Researcher: The target is a MATH domain-containing protein from Mirini, possibly a single domain of it: MEFLDYTWILTSKDLVESNQTLRSLSFRADTHGNLNATWFLKLYPKGHEGAEEGFCPIYLMCEETNIYPLEVSYFFTLTNRNAPENIVAKDTNVFEAGRGWGTQKLIELPRVLNPENGFLQRGRIYIKTELSYTLQKQTKWPVRPTAT

The starting binder is an antibody Fv with a heavy chain (HC) and a light chain (LC): VH: DVQLQESGPSLVKPSQTLSLTCSVTGDSFDSDFVSWIRKFPGNRLEYMGYVLDRGKTYYNPSLKSRISITRDTSKNQYYLDLNSVTTEDTATYYCANLAGDYWGQGTLVTVSA VL: DIVLTQSPATLSVTPGNSVSLSCRASQSVRSGLHWYQQKSHESPRLLIKAASQSVSGIPSRFSGSGSGTDFTLSINSVETEDFGMYFCQQPSSLPRTFGGGTKLEIK

Folding the sequences together gives this model.
């Protein structure tokens, strides 16, 4: 089982003033010989069609992978100054390159922008993403790709 | 609800460059990764290549260095250029998202003198 | 390149009967195999992903099975709208490749 975490740091300005989606830097786990996958986060500061009003949807995107199907358990944590007040969303889904999965209810913009609620820390918002995966093995098949 | 649509010439002369545009409409993370696929006469499908959301590309080696896939993020458009075409490049050309959920209608391109 | 071999090339069936379509890979793709339908004058439509996973909006009469090198698409009680071409496709190894297709036609 492989683990990866990544923290995306945003300002309140990023959330309020962006008219387009926000993309994190790409990140990858150096898995020792098994999985080689590249990820990024995508956030909609203004929402998207079908999203709940007042929320900023966030998605874990698979940019590249050498293994398919790739089943990943992921956690998004919106960090609060007071740890029990962290907001967590979690799920498990199958990824391939170009596939994203996420949540529409992690970041409620009015709540996050109010400094009294504890999510703004020195003008910044911290979104921690944790990934873990388990390869689905076939007893007769290789666990890594043989592609050229 | 994502929609893709191919556009470009339906007739191209041998040795010229085939240039097609894929226009993507709809608000989705699903459409940032675009691939080009073609279907030859006789129902054979070939995966030509794709472009990632930051412009990195993968091309089928069968197309060697003749293929180029690019994007214009401001227009949400993706471009296929295939150089030095021959009659063997006559096919219906499709754009699709990389995961394969959304396909354009396809456009027939005939390469003929 | 991973070669996907589909059989039979043509399958004639009376509506209401069930059929199975075969796809064999030249090397293991684990469960990384998609099935597409393409009717005349239409774009391909994703039916089954990752060998056996359902796709939203696809009738339940379509199901997939297999892993490694041998895969099957099953259609229970074929309907008249099901006639057309069926392709398997592997996304696991570059270049991505398609099978040669099976034509499903009315008997």
């Amino acid at each position: 089982m492989e683990f990866l975490d990544y923290t995306w740091i945003l300002t309140s300005k990023d959330l309020v003033e962006s008219n387009q989606t926000l993309r994190s830097l790409s990140f990858r786990a150096d898995t020792h010989g098994n999985l080689n996958a590249t990820w990024f986060l995508k956030l909609y500061p203004k929402g998207h069609e079908g999203a709940e009003e007042g929320f900023c949807p966030i998605y874990l995107m698979c940019e590249e992978t050498n293994i398919y199907p790739l089943e990943v358990s992921y956690f998004f944590t919106l960090t609060n100054r007071n740890a029990p007040e962290n907001i967590v969303a979690k799920d498990t889904n199958v990824f391939e390159a170009g596939r994203g999965w996420g949540t529409q209810k992690l970041i409620e913009l009015p709540r996050v922008l109010n400094p009294e609620n504890g999510f703004l820390q020195r003008g910044r918002i911290y979104i921690k993403t944790e990934l873990s995966y388990t390869l689905q093995k076939q007893t007769k098949w290789p666990v890594r790709p043989t592609a050229t | 609800d994502v929609q893709l649509q191919e556009s470009g010439p339906s007739l191209v002369k041998p040795s010229q460059t085939l240039s097609l545009t894929c226009s993507v409409t709809g608000d989705s993370f699903d459409s940032d990764f675009v691939s080009w696929i073609r279907k030859f006469p006789g129902n054979r499908l070939e995966y030509m290549g794709y472009v990632l959301d930051r412009g990195k590309t993968y091309y089928n080696p069968s197309l060697k260095s003749r293929i180029s896939i690019t994007r214009d993020t401001s227009k949400n458009q993706y471009y296929l250029d295939l150089n030095s075409v021959t009659t063997e490049d006559t096919a219906t050309y499709y754009c699709a998202n990389l995961a394969g959920d959304y396909w354009g209608q396809g456009t027939l391109v005939t390469v003929s003198a | 390149d991973i070669v996907l071999t589909q059989s039979p090339a043509t399958l004639s069936v009376t509506p209401g009967n069930s059929v199975s379509l075969s796809c064999r890979a030249s090397q293991s793709v684990r469960s990384g195999l998609h099935w597409y339908q393409q009717k005349s004058h239409e774009s391909p439509r994703l039916l089954i992903k990752a060998a056996s996973q359902s796709v939203s909006g696809i009738p339940s009469r379509f199901s997939g099975s297999g892993s490694g090198t041998d895969f099957t698409l099953s259609i229970n009680s074929v309907e008249t709208e099901d006639f057309g071409m069926y392709f398997c496709q592997q996304p696991s190894s570059l270049p991505r490749t398609f099978g040669g297709g099976t034509k499903l036609e009315i008997k």

Where does it sit?

Modeller: Mostly on target strands, among F40, K42, Y44, Y59, M61, E63, E64 and G98 to G100, and on loops carrying R23, Y68, P69, E96 and A97. The HC covers much of the strand surface, while the LC gathers around Y68. Every structure and binding outcome here is a computed prediction, not a measurement. Numbering runs sequentially along each chain, and residues without an HC or LC label belong to the target.

Researcher: The first step is D to E at HC position 32, in CDR-H1, where the aspartate forms a salt bridge with K42. What happens?

Modeller: Predicted binding is greatly reduced, and no reliable pose emerges. The charge is the same, which suggests the site cannot accommodate the extra methylene.

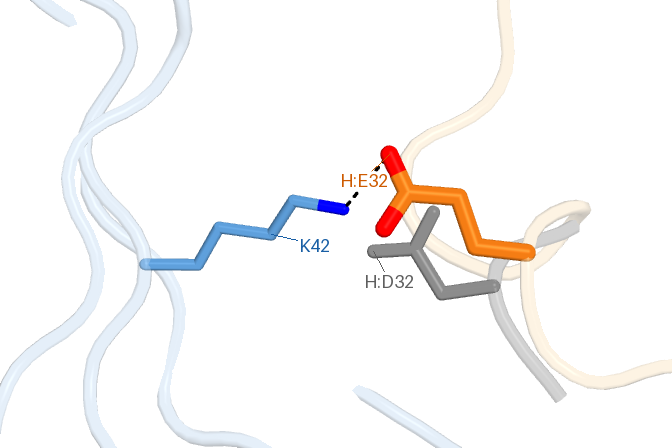
HC D to E at position 32 beside K42, with the old side chain gray, the new one orange and target residues blue. Here and below, any dashes link polar atoms that lie close in one sampled model; some don't hold up in repeat predictions, and the text doesn't count them.

Researcher: What about Y to F at HC position 58 with R to N at LC position 96? The tyrosine has no stable contact, and the arginine grazes E96 and A97.

Modeller: The pair scores far below the incumbent, still the starting design, and its placement is uncertain. Removing a positive charge near E96 may hurt, but the mutations cannot be judged separately.

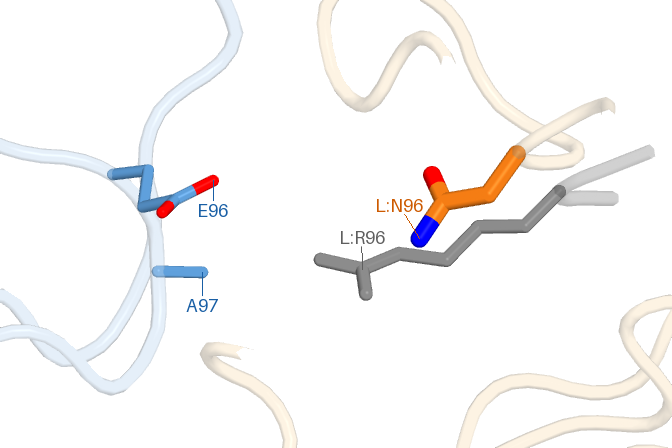
LC R to N at position 96, with E96 and A97.

Researcher: Next come K to N at HC position 56 and R to M at LC position 30. The lysine pairs with E64, and the arginine lies against I67.

Modeller: This is expected to be a much weaker binder, with no dependable pose. Asparagine cannot replace the salt bridge to E64, though the LC mutation could also be responsible.

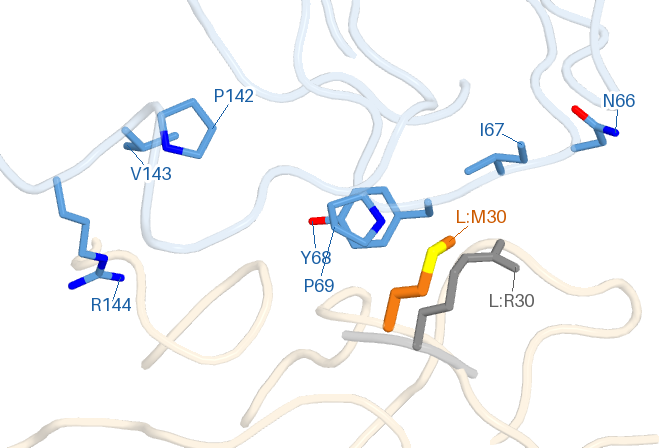
LC R to M at position 30, near I67, Y68 and P69.

Researcher: And Y to W at HC position 58 with D to L at HC position 101, whose aspartate forms a salt bridge with R99?

Modeller: The predicted effect is negative, and the pose is again unresolved. A bulkier ring or a hydrophobic group beside R99 might be at fault.

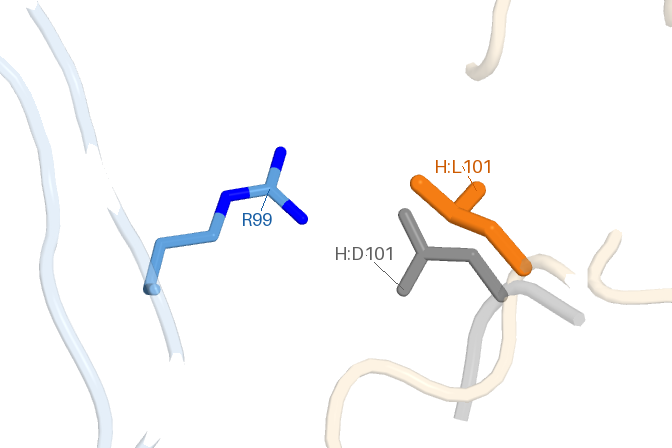
HC D to L at position 101, with R99.

Researcher: Now L to N at HC position 52, with S to Q at LC position 93. The leucine rests against E63 and E64, while the serine has no lasting contact.

Modeller: Predicted binding is much stronger, making this the incumbent. HC N52 only brushes E63, and LC Q93 stays off the target. Elsewhere, HC R54 gains a salt bridge with E63, HC D27 a hydrogen bond to Y44, and HC A99 a backbone hydrogen bond to R99. A polar residue plausibly suits the two glutamates better than leucine, although neither mutation appears alone.

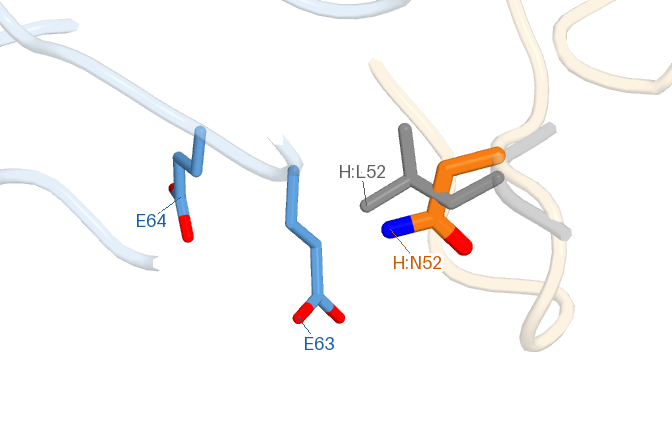
HC L to N at position 52, with E63 and E64.

Researcher: From there, take F to H at HC position 33 and S to Y at LC position 92. The phenylalanine contacts F40, E63 and G98, and the serine skims Y68.

Modeller: That scores far below the incumbent and yields no trustworthy pose. Histidine may pack poorly against F40, or tyrosine may crowd the Y68 loop.

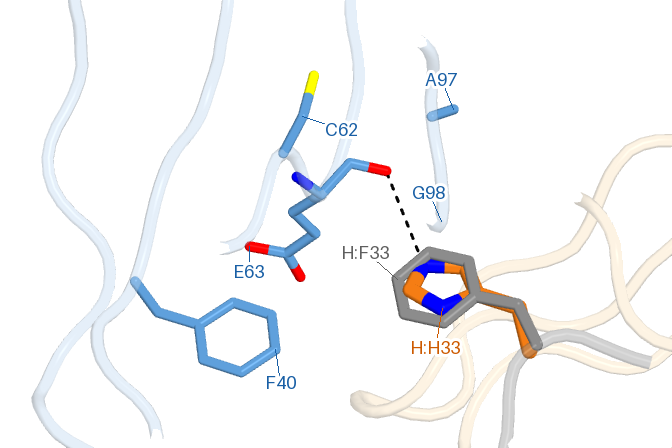
HC F to H at position 33, with F40, E63 and G98.

Researcher: How about V to W at LC position 29 and L to D at LC position 94? The valine is just within reach of Y68 and P69, and the leucine holds no contact.

Modeller: Predicted binding is reduced. Neither new residue engages the target consistently. HC A99 now meets E96, but HC D27 loses its bond to Y44 and LC R96 its salt bridge with E96. The harm seems indirect, perhaps through reshaped LC loops.

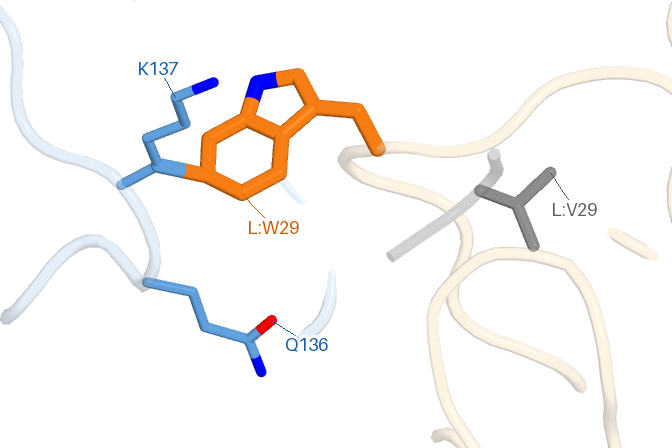
LC V to W at position 29, with Q136 and K137, the old binder overlaid on the new pose.

Researcher: Another step combines Y to H at HC position 58 with L to N at HC position 98. The tyrosine still lacks a contact, and the leucine, in CDR-H3, leans on A97.

Modeller: Predicted binding is improved, and both mutations carry forward. HC N98 hydrogen-bonds to the backbone of A97, while HC H58 lightly touches E64. HC F33 adds packing with A97, HC K56 with E64, and LC S92 bonds to the Y68 backbone. An amide may suit that exposed backbone at A97 better than leucine, but the histidine could share the credit.

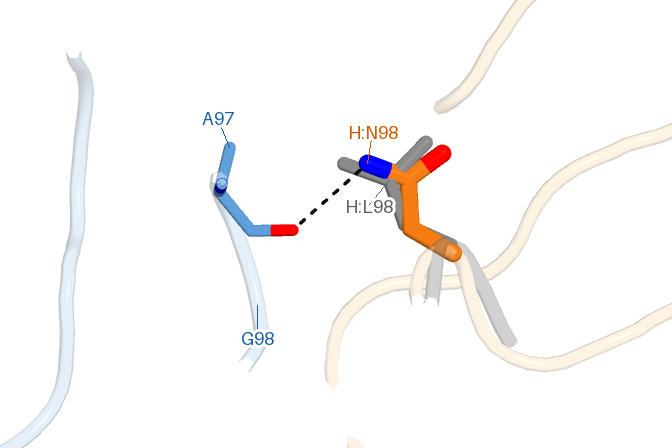
HC L to N at position 98, with A97 and G98.

Researcher: What does F to V at HC position 29 do? The ring nestles among Y44, Y59, M61 and G100, with backbone hydrogen bonds to K42 and Y44.

Modeller: It is expected to be a stronger binder and becomes the incumbent. Valine keeps that packing and the K42 bond, though not the Y44 bond. HC D30 gains packing with R99 and a hydrogen bond to the G100 backbone, and LC S31 meets P69. HC A99 loses its packing with R99, and LC H34 its bond to E96. The smaller side chain may let CDR-H1 settle closer.

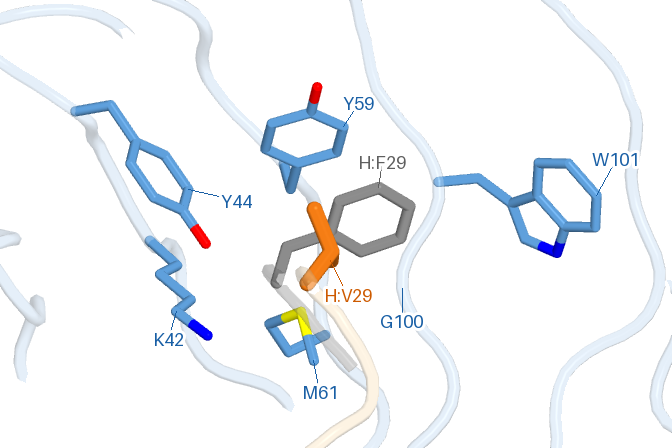
HC F to V at position 29, among K42, Y44, Y59, M61 and G100.

Researcher: Suppose HC position 101 goes from D to Q, changing the salt-bridge partner of R99.

Modeller: Predicted binding is unchanged, so the incumbent stays. Glutamine hardly reaches R99, while HC H58 bonds to E64 and HC Y50 meets A97. The bridge looks dispensable here, possibly because those contacts compensate.

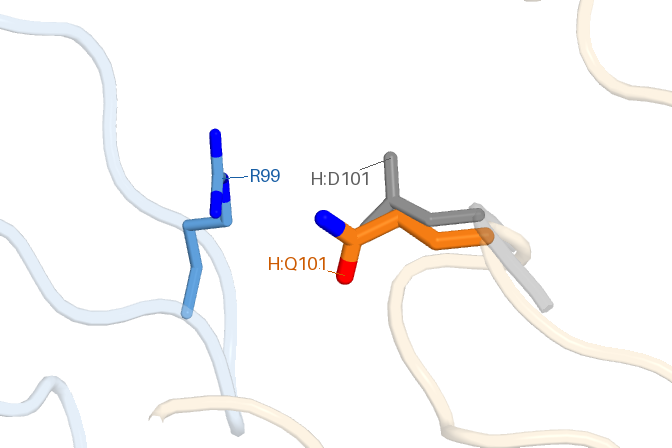
HC D to Q at position 101, with R99.

Researcher: Consider D to L at HC position 30 and D to W at HC position 53. The first pairs with R99 and bonds to the G100 backbone. The second pairs with R23 and touches F40, near the like-charged E63.

Modeller: The predicted effect is strongly negative. Leucine still lies against R99, and tryptophan against R23 and F40, but both salt bridges and the G100 bond vanish. HC D32 picks up R23, while HC D27 and HC V29 lose their bonds to Y44 and K42. Hydrophobic packing seems a poor substitute for this polar network.

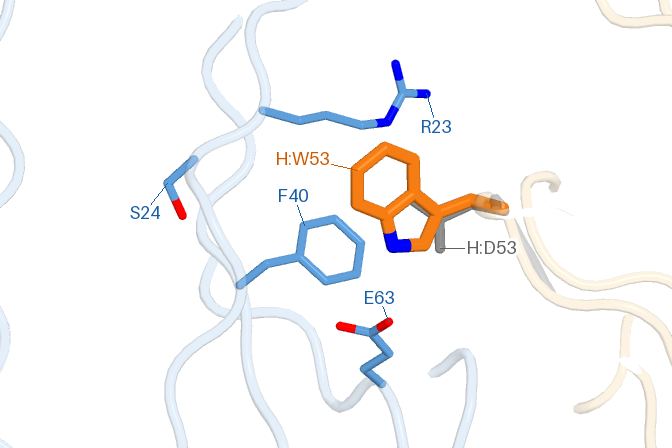
HC D to W at position 53, with R23, F40 and E63.

Researcher: And D to S alone at HC position 30, with those same R99 and G100 contacts at stake?

Modeller: It scores about level with the incumbent and is not kept. Serine gives up R99 but retains the G100 bond. HC H58 engages E64, and LC Q53 leaves V94. The backbone bond may therefore matter more than the charge.

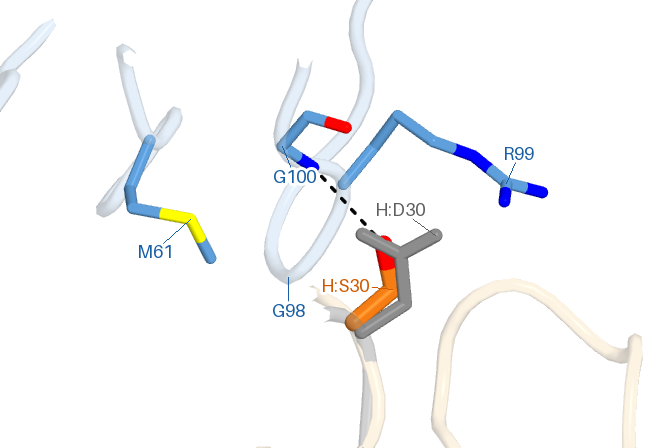
HC D to S at position 30, with R99 and G100.

Researcher: Next are V to Q at HC position 29, in the patch around Y59, and P to F at LC position 91, where proline presses on Y68.

Modeller: Predicted binding is essentially the same, and the incumbent holds. Glutamine keeps Y59, M61 and G100, with its backbone bond moving from K42 to Y44. Phenylalanine contacts P69 and E96 instead of Y68, which LC H34 and LC A50 also release. New backbone bonds from HC S28 to Y44 and HC A99 to R99 may offset the losses.

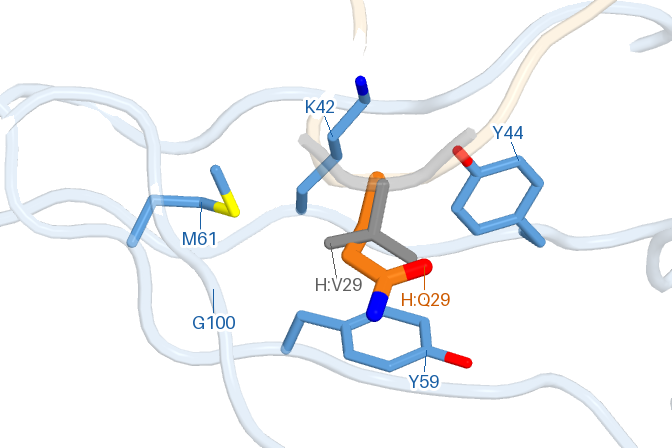
HC V to Q at position 29, with K42, Y44, Y59, M61 and G100.

Researcher: What if that valine goes from V to M at HC position 29, alongside S to L at LC position 31, which touches P69?

Modeller: Predicted binding is weaker. Methionine makes the same contacts as glutamine, and leucine still touches P69. LC A50 loses Y68, although LC H34 regains E96 and LC K49 reaches W101. These contacts do not clearly explain the decline.

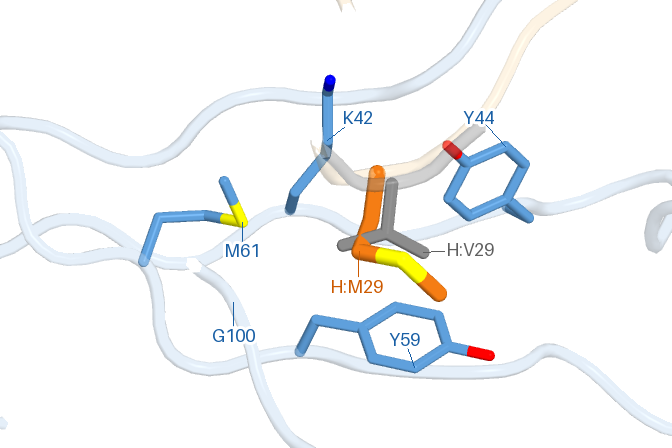
HC V to M at position 29, with K42, Y44, Y59, M61 and G100.

Researcher: Then D to E at HC position 53 and K to I at HC position 56, the salt-bridge partners of R23 and E64 respectively?

Modeller: They score below the incumbent. Glutamate preserves the R23 bridge and F40 packing, but isoleucine loses E64, and LC A50 leaves Y68. HC H58 bonds to E64, apparently without making up the difference. The missing lysine is the likelier cause, though it is not isolated.

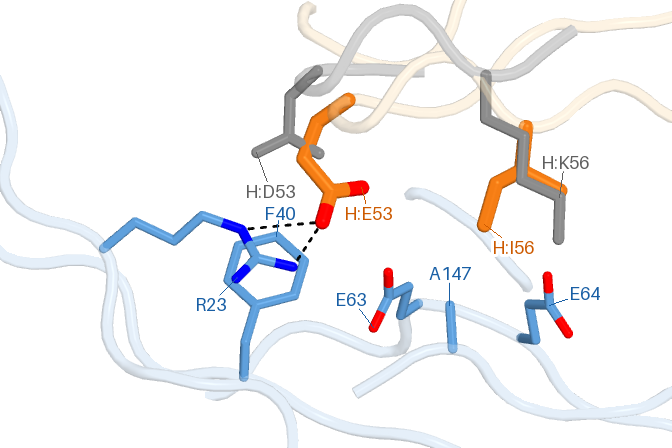
HC D to E at position 53 and K to I at position 56, with R23, F40, E63 and E64.

Researcher: What about K to D at LC position 49? That framework lysine sits near the like-charged R99.

Modeller: This is expected to be a far weaker binder. Aspartate forms no stable contact, and the pose shifts, separating HC D27 from Y44, HC K56 from E64 and LC Q53 from V94. The lysine may help position the loops despite the apparent repulsion.

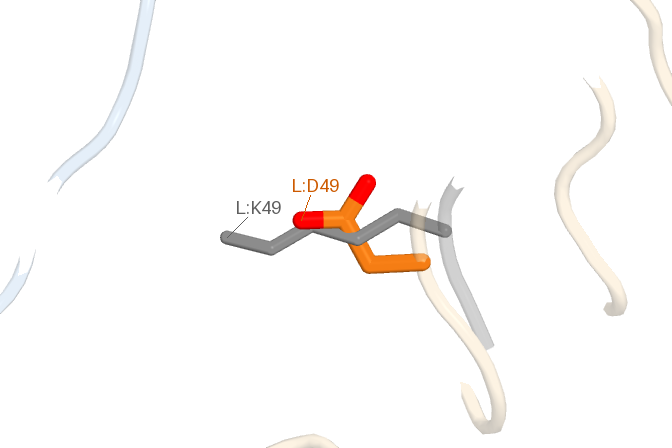
LC K to D at position 49, with the old binder overlaid on the new pose.

Researcher: And S to E at HC position 28, which only grazes K42 and Y44?

Modeller: The predicted effect is neutral, leaving the incumbent in place. Glutamate remains just as peripheral and forms no salt bridge with K42, probably explaining the indifference.

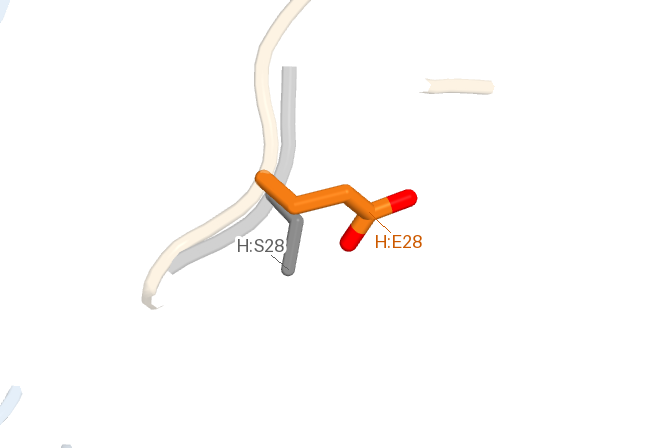
HC S to E at position 28.

Researcher: Which design is best overall?

Modeller: The one carrying HC V29, N52, H58 and N98 with LC Q93. Its modelled interface is confident, and predicted binding is much stronger than at the start: VH: DVQLQESGPSLVKPSQTLSLTCSVTGDSVDSDFVSWIRKFPGNRLEYMGYVNDRGKTHYNPSLKSRISITRDTSKNQYYLDLNSVTTEDTATYYCANNAGDYWGQGTLVTVSA VL: DIVLTQSPATLSVTPGNSVSLSCRASQSVRSGLHWYQQKSHESPRLLIKAASQSVSGIPSRFSGSGSGTDFTLSINSVETEDFGMYFCQQPSQLPRTFGGGTKLEIK

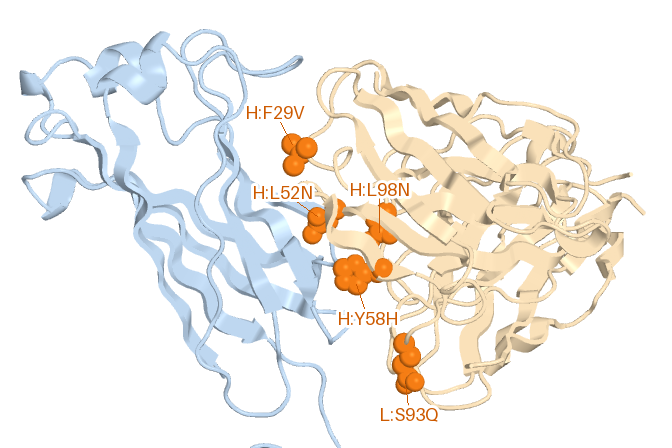
The final complex, with the target pale blue, the binder pale orange and side chains that differ from the start as orange spheres.

Researcher: So what does this target want from a binder?

Modeller: The predictions favor valine over phenylalanine at HC 29 against Y44, Y59 and M61, a small hydrogen-bonding residue at HC 30 for G100, and the short aspartate at HC 32 for K42. On evidence from paired mutations, they also favor phenylalanine at HC 33 over F40, an acid at HC 53 for R23, lysine at HC 56 for E64, and modest polar side chains at HC 52, 58 and 98. The LC cradles Y68 and P69 and offers LC R96 to E96.

The salt bridges to R99 each appear expendable when a polar residue takes over. The predictions argue against lengthening HC D32, reversing the charge of LC K49, and combinations that trade polar contacts for hydrophobic bulk.